Researcher: The target is a Panacea domain-containing protein from Helicobacter pylori.

Target sequence: MKALDAAKILINLSLDNQKPITNLKLQKMLYIAQAESDSKLIKEDFQAWDYGPVIPDVYRNFCINGSTPITKREEIPNNKYRII

Starting nanobody, numbered sequentially along the chain: QVQLVESGGGSVQAGGSLRLSCAASGYDLGRMIFAWFRQAPGKGDERVAVILPVLDVTNYADSVKGRFTISQDNAKNTVYLQMNSLKPEDTALYYCASRSFDGGSREYKNWGQGTQVTVSS

Here is the predicted structure of the unmutated complex.
Amino acid sequence: MKALDAAKILINLSLDNQKPITNLKLQKMLYIAQAESDSKLIKEDFQAWDYGPVIPDVYRNFCINGSTPITKREEIPNNKYRII
Amino acid sequence: QVQLVESGGGSVQAGGSLRLSCAASGYDLGRMIFAWFRQAPGKGDERVAVILPVLDVTNYADSVKGRFTISQDNAKNTVYLQMNSLKPEDTALYYCASRSFDGGSREYKNWGQGTQVTVSS
Repeated sequence: MKALDAAKILINLSLDNQKPITNLKLQKMLYIAQAESDSKLIKEDFQAWDYGPVIPDVYRNFCINGSTPITKREEIPNNKYRII
Repeated sequence: QVQLVESGGGSVQAGGSLRLSCAASGYDLGRMIFAWFRQAPGKGDERVAVILPVLDVTNYADSVKGRFTISQDNAKNTVYLQMNSLKPEDTALYYCASRSFDGGSREYKNWGQGTQVTVSS
């Protein structure tokens, strides 16, 4: 799947949990998901940045939040979102 | 408090099948990573299967790939391990574990007590 689609699912999960996540935590969660899938889940490659592995397009999409948690709910186009 | 309870273990002849269940209480299955581990006599722990429900991710150790299937039933808060084509080397104590998917700790913090699986020739 696209990294941005996975990111949107994880952001919405964090809001459902009432524990919003930062852009950096989002990158860590994406990295865990990619590792657990044997690098088959996410199409885009991670890059090594000072604070750990990052997918640049996802980081740039949410960088307006700076270091603060992401609070805006996303629309998920492929119906892969599951609250349970 | 969060608890994991395994069931479904037992004795079976080689080539047989078993289905293990891991009933979770106090968890939302969609927000956790669940795994099945096994410990054979004289060996360390081996993670045989993992599930990340929110992103529909499953993965397996090479030793069980194609024979074991991890799954979940959200309505029952239960994670399953379907074990087919069982071999004597699959004999072990099987237990489920969970960790949070928020990237904080990579440690599995919740563990069941385990269920014994014995595969005879």

Modeller: All structures and binding outcomes here are computed by a model rather than measured.

Researcher: What does L52M+F101N do to the nanobody?

Modeller: It is predicted to diminish binding, so the starting design stays. In CDR2, Met52 keeps leucine's contact with target Ala33. In CDR3, Phe101 rests against the target's helical Leu10, Met29, Ile32 and Ala33, whereas Asn101 only grazes target Leu13 and Met29. A small polar group probably covers this hydrophobic patch poorly.

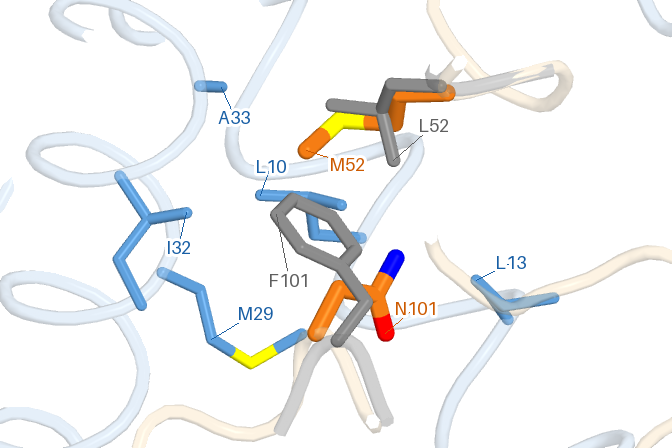
F101N and L52M near target Leu10, Met29, Ile32 and Ala33, with old side chains gray, new ones orange and target residues blue. Only one of the repeated predictions is pictured each time, with dashes for its possible hydrogen bonds; the discussion ignores those that don't recur across predictions.

Researcher: And L29Y+D102E?

Modeller: The prediction is essentially unchanged, and neither edit is kept. CDR1 position 29 makes no lasting contact either way. In CDR3, Asp102 only brushes target Lys25 and Met29, while the longer Glu102 forms a salt bridge and backbone hydrogen bond with that lysine and leans on the methionine. These contacts bring no evident benefit.

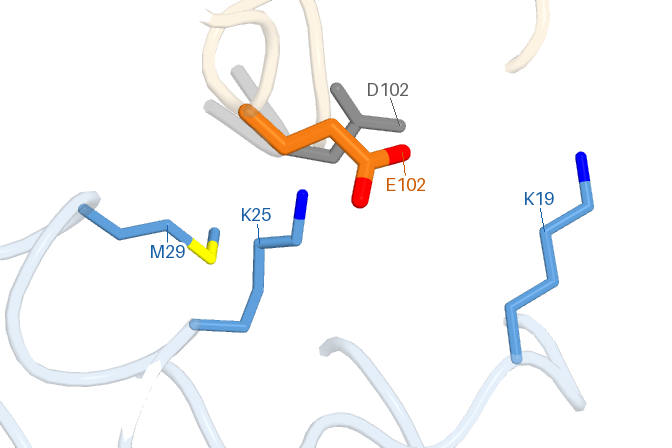
D102E beside target Lys19, Lys25 and Met29.

Researcher: What about R31E+V57S?

Modeller: The modelled interface holds level, so the starting design remains. In CDR1, Glu31 touches target Asn17 without arginine's hydrogen bond. In CDR2, Ser57 keeps valine's contact with target Leu41 but loses Glu36 and Ser37. The pose also shifts, which blurs each edit's effect.

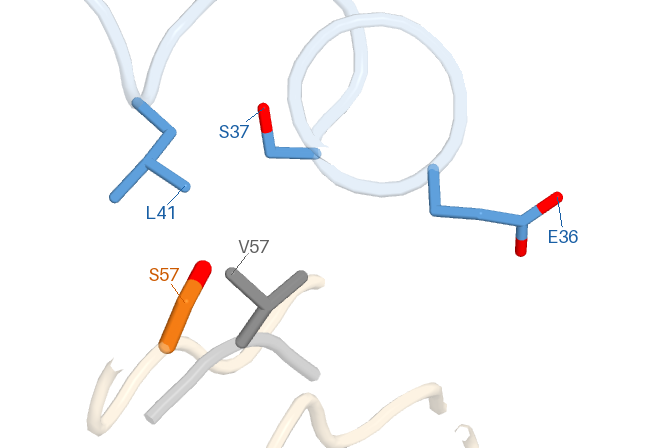
V57S beside target Glu36, Ser37 and Leu41.

Researcher: How does G30L+L55F fare?

Modeller: It comes out ahead in the prediction and becomes the best design so far. In CDR1, Gly30 hardly reaches target Leu13, while Leu30 settles against it and Ile84. In CDR2, Phe55 retains leucine's contacts with target Ala6, Ile9, Leu10 and Leu41, adding Met1 and Ala33. Both edits plausibly bury more nonpolar surface.

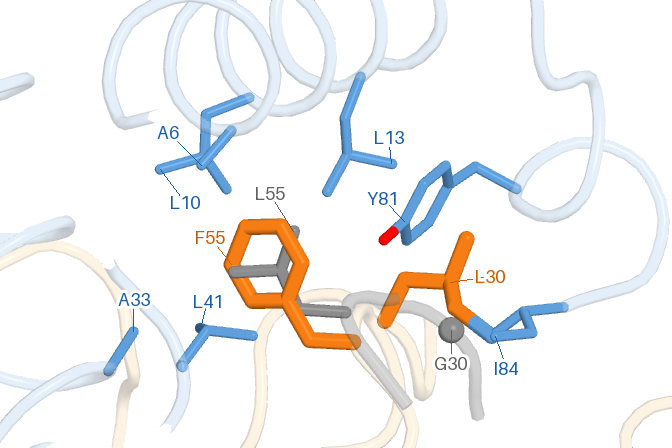
L55F and G30L among target Ala6, Leu10, Leu13, Ala33, Leu41 and Ile84.

Researcher: What follows from L52R+F55P?

Modeller: A large predicted loss, and the pair is dropped. The model cannot place the nanobody reliably, so the new contacts are unknown. Arginine may put a charge where Leu52 meets target Ala33, while proline removes the Phe55 ring from its hydrophobic patch and could distort CDR2.

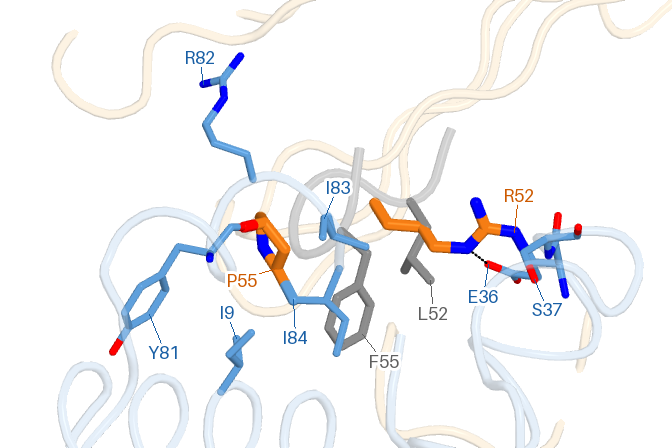
F55P and L52R with target Ile9, Glu36, Ser37 and Tyr81.

Researcher: And F101L+G104D, both in CDR3?

Modeller: The modelled interface improves, making this the best design so far. Leu101 touches target Leu10, Met29, Ile32 and Ala33 more lightly than phenylalanine does. Asp104 forms a salt bridge with target Lys25, where glycine has no steady partner. The binder's Ile33 and Tyr108 also engage target Glu36. The added polar bonds may help, but the edits cannot be judged separately.

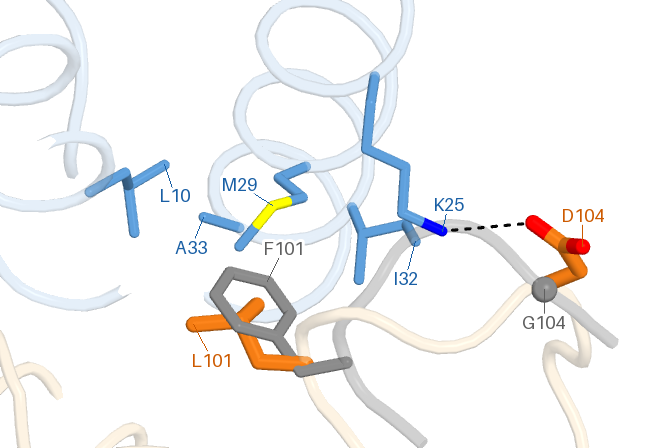
F101L and G104D near target Leu10, Lys25, Met29, Ile32 and Ala33.

Researcher: What happens with N59H+D102N?

Modeller: This falls behind in the prediction and is set aside. In CDR2, Asn59 hydrogen-bonds to the backbone of target Glu36 and touches Ser37; His59 instead rests on target Asp38. Asn102 preserves the contacts Asp102 now makes with target Lys25 and Met29, but lacks its charge. The lost hydrogen bond or weaker attraction to the lysine could be responsible.

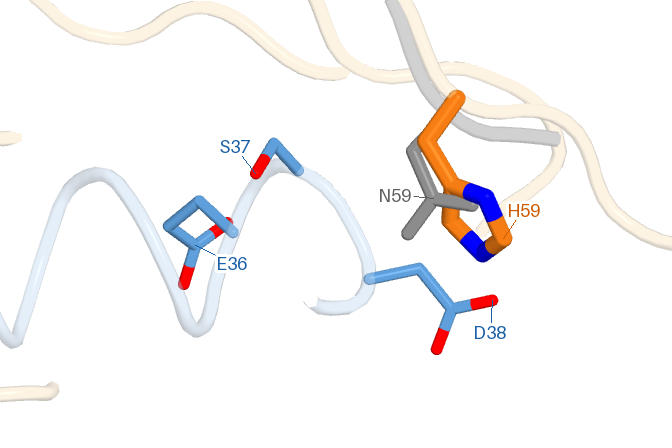
N59H beside target Glu36, Ser37 and Asp38.

Researcher: What about V57S+S100R?

Modeller: It is predicted to boost binding and is carried forward as the best design so far. Ser57 only skims target Ser37 and Leu41, which valine presses against, and CDR3 position 100 has no steady contact as serine or arginine. The binder's Leu101 sits more firmly on target Ile32 and Ala33, while Phe55 leaves that alanine. The contacts offer no clear explanation.

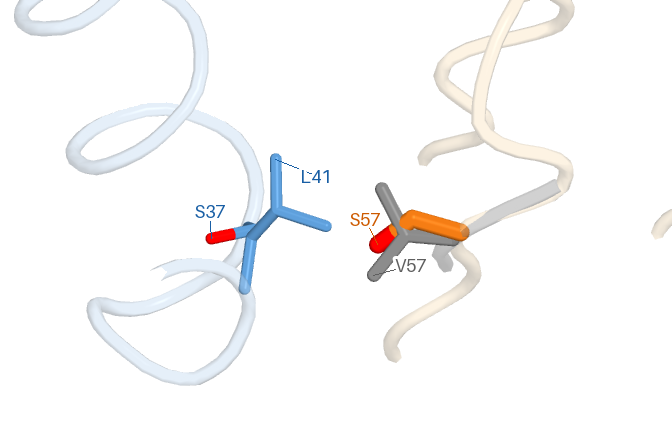
V57S beside target Ser37 and Leu41.

Researcher: How about R31L+F55L?

Modeller: The modelled interface deteriorates sharply, so neither edit stays. Leu31 keeps arginine's contacts with target Leu13 and Asn17 and removes a positive charge near target Lys19. Leu55, however, no longer reaches target Met1, and the binder's Asn59 loses its backbone hydrogen bond. The smaller side chain at 55 may fill its site less well.

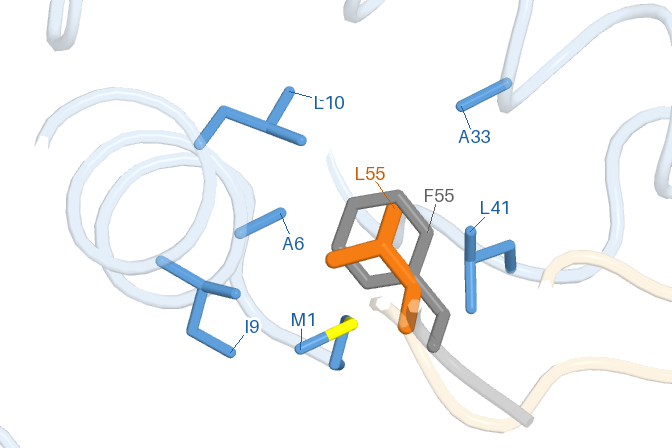
F55L among target Met1, Ala6, Ile9, Leu10 and Leu41.

Researcher: And L29I+R31E in CDR1?

Modeller: Predicted binding is about the same, and the best design so far stands. Ile29, like leucine, has no steady target partner. Glu31 retains target Asn17, loses Leu13 and ends the like-charge pairing with Lys19, although the binder's Arg100 now approaches that lysine. Arginine appears dispensable at 31.

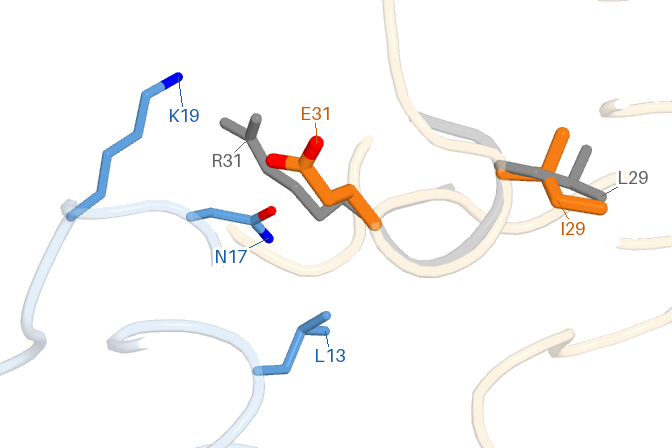
R31E and L29I with target Leu13, Asn17 and Lys19.

Researcher: What does I33K+S57W give?

Modeller: A steep predicted loss, so it is discarded. In CDR1, Lys33 adds a salt bridge and backbone hydrogen bond to isoleucine's contact with target Glu36. Trp57 spreads over target Ser37, Lys40 and Leu41, well beyond serine's reach. Yet the binder's framework Arg47 loses its own bridge to that glutamate, and Leu52 loses its contacts. The new side chains may displace useful neighbours.

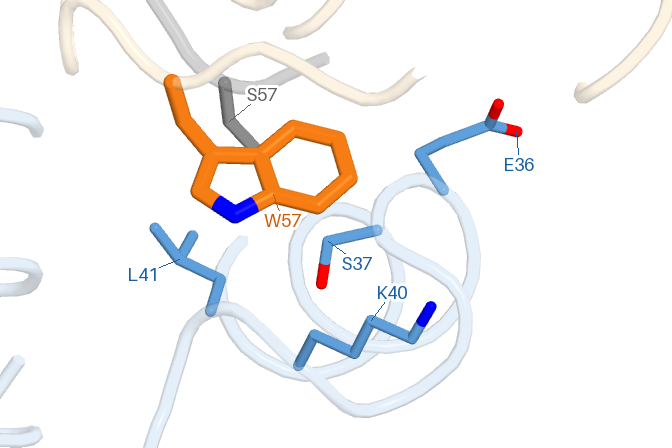
S57W beside target Glu36, Ser37, Lys40 and Leu41.

Researcher: What about L30T+S57R?

Modeller: It comes out far behind in the prediction and is not kept. Leu30 now lies against target Ile83 and Ile84, but the shorter, more polar threonine holds only Ile84. Arg57 rests on target Leu41 without finding a salt bridge. Reduced hydrophobic cover and an unpaired charge are both plausible costs.

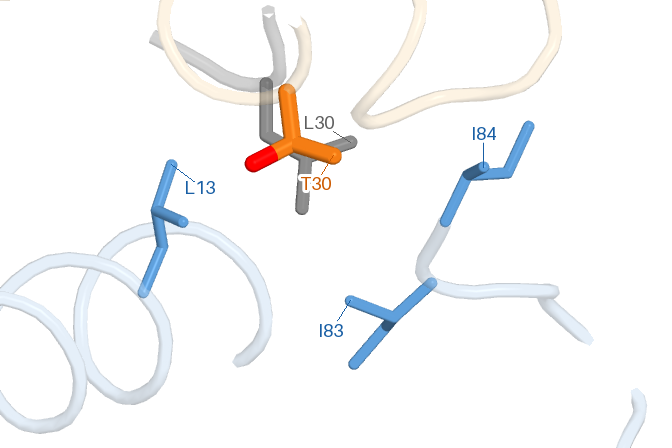
L30T near target Leu13, Ile83 and Ile84.

Researcher: And N59H+D102V?

Modeller: This is predicted to diminish binding greatly, and is dropped. His59 trades asparagine's backbone hydrogen bond with target Glu36 for one with Ser37. Val102 touches target Leu13 and Met29 but loses aspartate's backbone hydrogen bond with Lys25. The binder's Arg47 gains a salt bridge to target Asp38, apparently without making up for these changes.

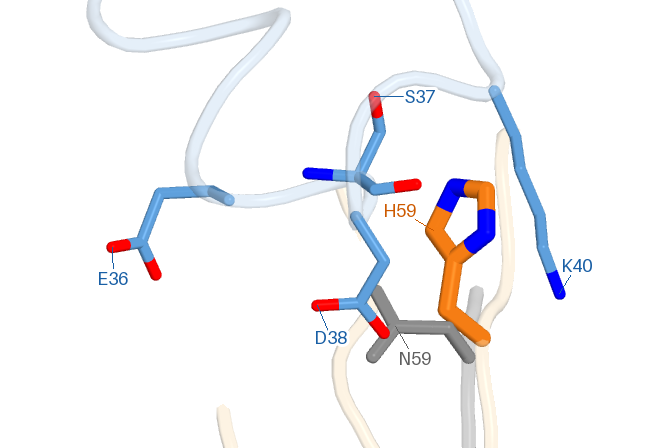
N59H near target Glu36, Ser37, Asp38 and Lys40.

Researcher: How does I33V+S57L do?

Modeller: The modelled interface deteriorates markedly, leaving the best design so far in place. Val33 still touches target Glu36, and Leu57 contacts target Ser37 and Leu41 more fully than serine. The contacts do not explain such a drop, though bulk at 57 or a smaller residue at 33 again may disturb the fit.

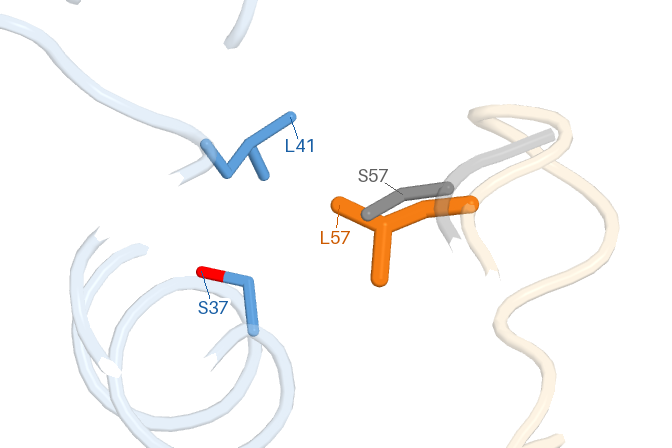
S57L beside target Ser37 and Leu41.

Researcher: What about P53R+D104L?

Modeller: The predicted loss is large, and both edits are left out. Leu104 gives up aspartate's salt bridge with target Lys25 and merely grazes Lys28. In CDR2, Pro53 has no steady contact and Arg53 only brushes target Ile84. The binder's Asn59 also loses its backbone hydrogen bond, so proline may help shape that loop.

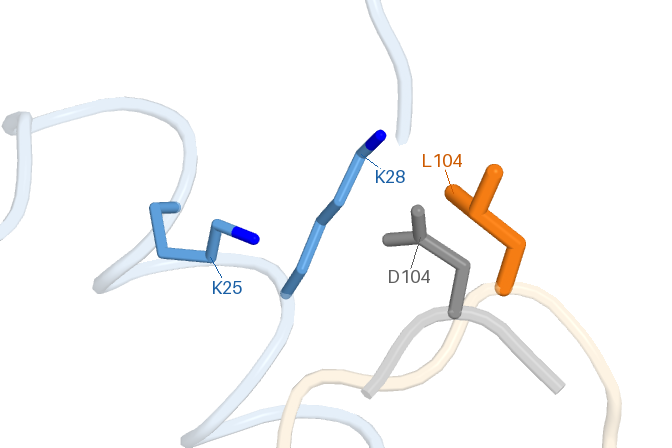
D104L near target Lys25 and Lys28.

Researcher: And I33A+L101F?

Modeller: It finishes far behind in the prediction and is not adopted. Ala33 in the binder still touches target Glu36, with much less side chain than isoleucine. Phe101 keeps leucine's contact with target Ala33 but loses Ile32. Earlier designs accommodate this phenylalanine, so the cause may be its altered surroundings or the shrinkage at 33.

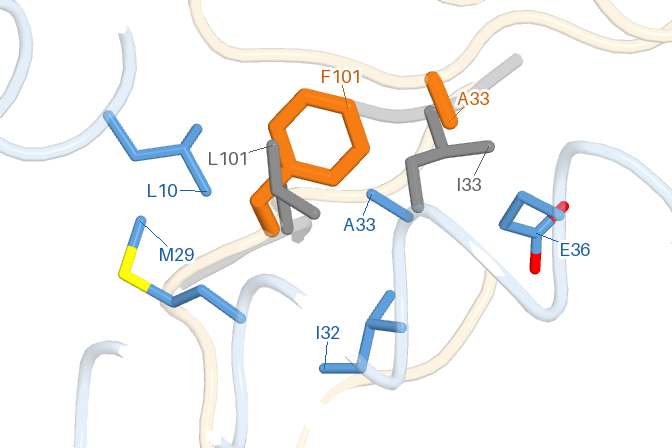
L101F and I33A near target Met29, Ile32, Ala33 and Glu36.

Researcher: What does F55Q+G103R do?

Modeller: It is predicted to diminish binding severely and is dropped, with no dependable placement from which to read contacts. Glutamine replaces the Phe55 ring with a polar group poorly suited to its hydrophobic site. In CDR3, Gly103 lies close to target Lys25 and Ile32, where arginine could bring crowding and repulsion.

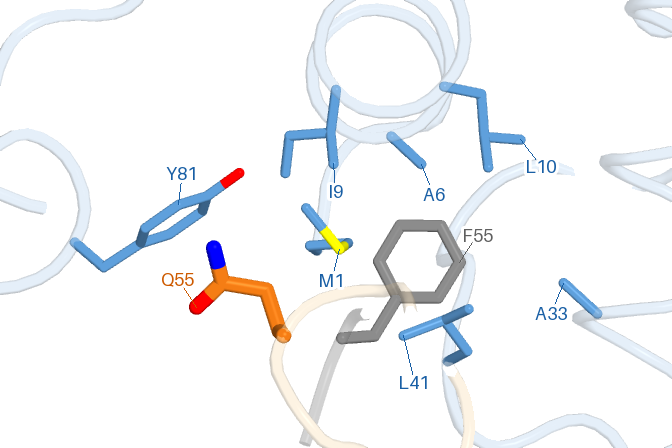
F55Q with target Met1, Ala6, Ile9, Leu10 and Leu41.

Researcher: Which design is best overall?

Modeller: The one carrying G30L+L55F, F101L+G104D and V57S+S100R. It is far ahead of the start in predicted binding, with a confidently modelled interface.

Final sequence: QVQLVESGGGSVQAGGSLRLSCAASGYDLLRMIFAWFRQAPGKGDERVAVILPVFDSTNYADSVKGRFTISQDNAKNTVYLQMNSLKPEDTALYYCASRRLDGDSREYKNWGQGTQVTVSS

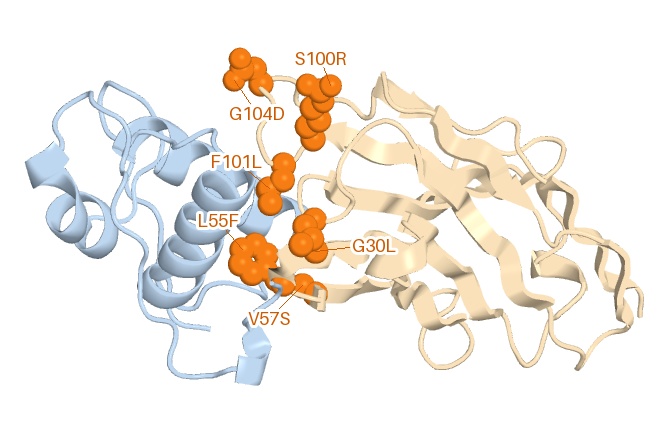
The final complex, with the target pale blue, the binder pale orange and side chains that differ from the start as orange spheres.

Researcher: What does this target want from a binder?

Modeller: The predictions favor hydrophobic cover for its helices and nearby loops. The binder's Phe55 meets target Met1, Ala6, Ile9, Leu10 and Leu41, its Leu30 covers target Ile83 and Ile84, and its Leu52 and Leu101 share target Ala33.

They also favor complementary polar groups. Target Glu36 takes salt bridges from the binder's Arg47 and Arg99, hydrogen bonds from Asn59 and Tyr108, and contact from Ile33. Target Lys25 suits the acidic end of CDR3, with a salt bridge from Asp104 and a backbone hydrogen bond from Asp102.

Binder position 29 seems tolerant, and 31 accepts glutamate. The predictions argue against smaller or polar residues at 55, bulky ones at 57, histidine at 59, replacing Ile33, and removing the negative charges at 102 and 104. Because every edit comes paired with another, these preferences remain inferences, and extra contacts alone do not ensure a predicted gain.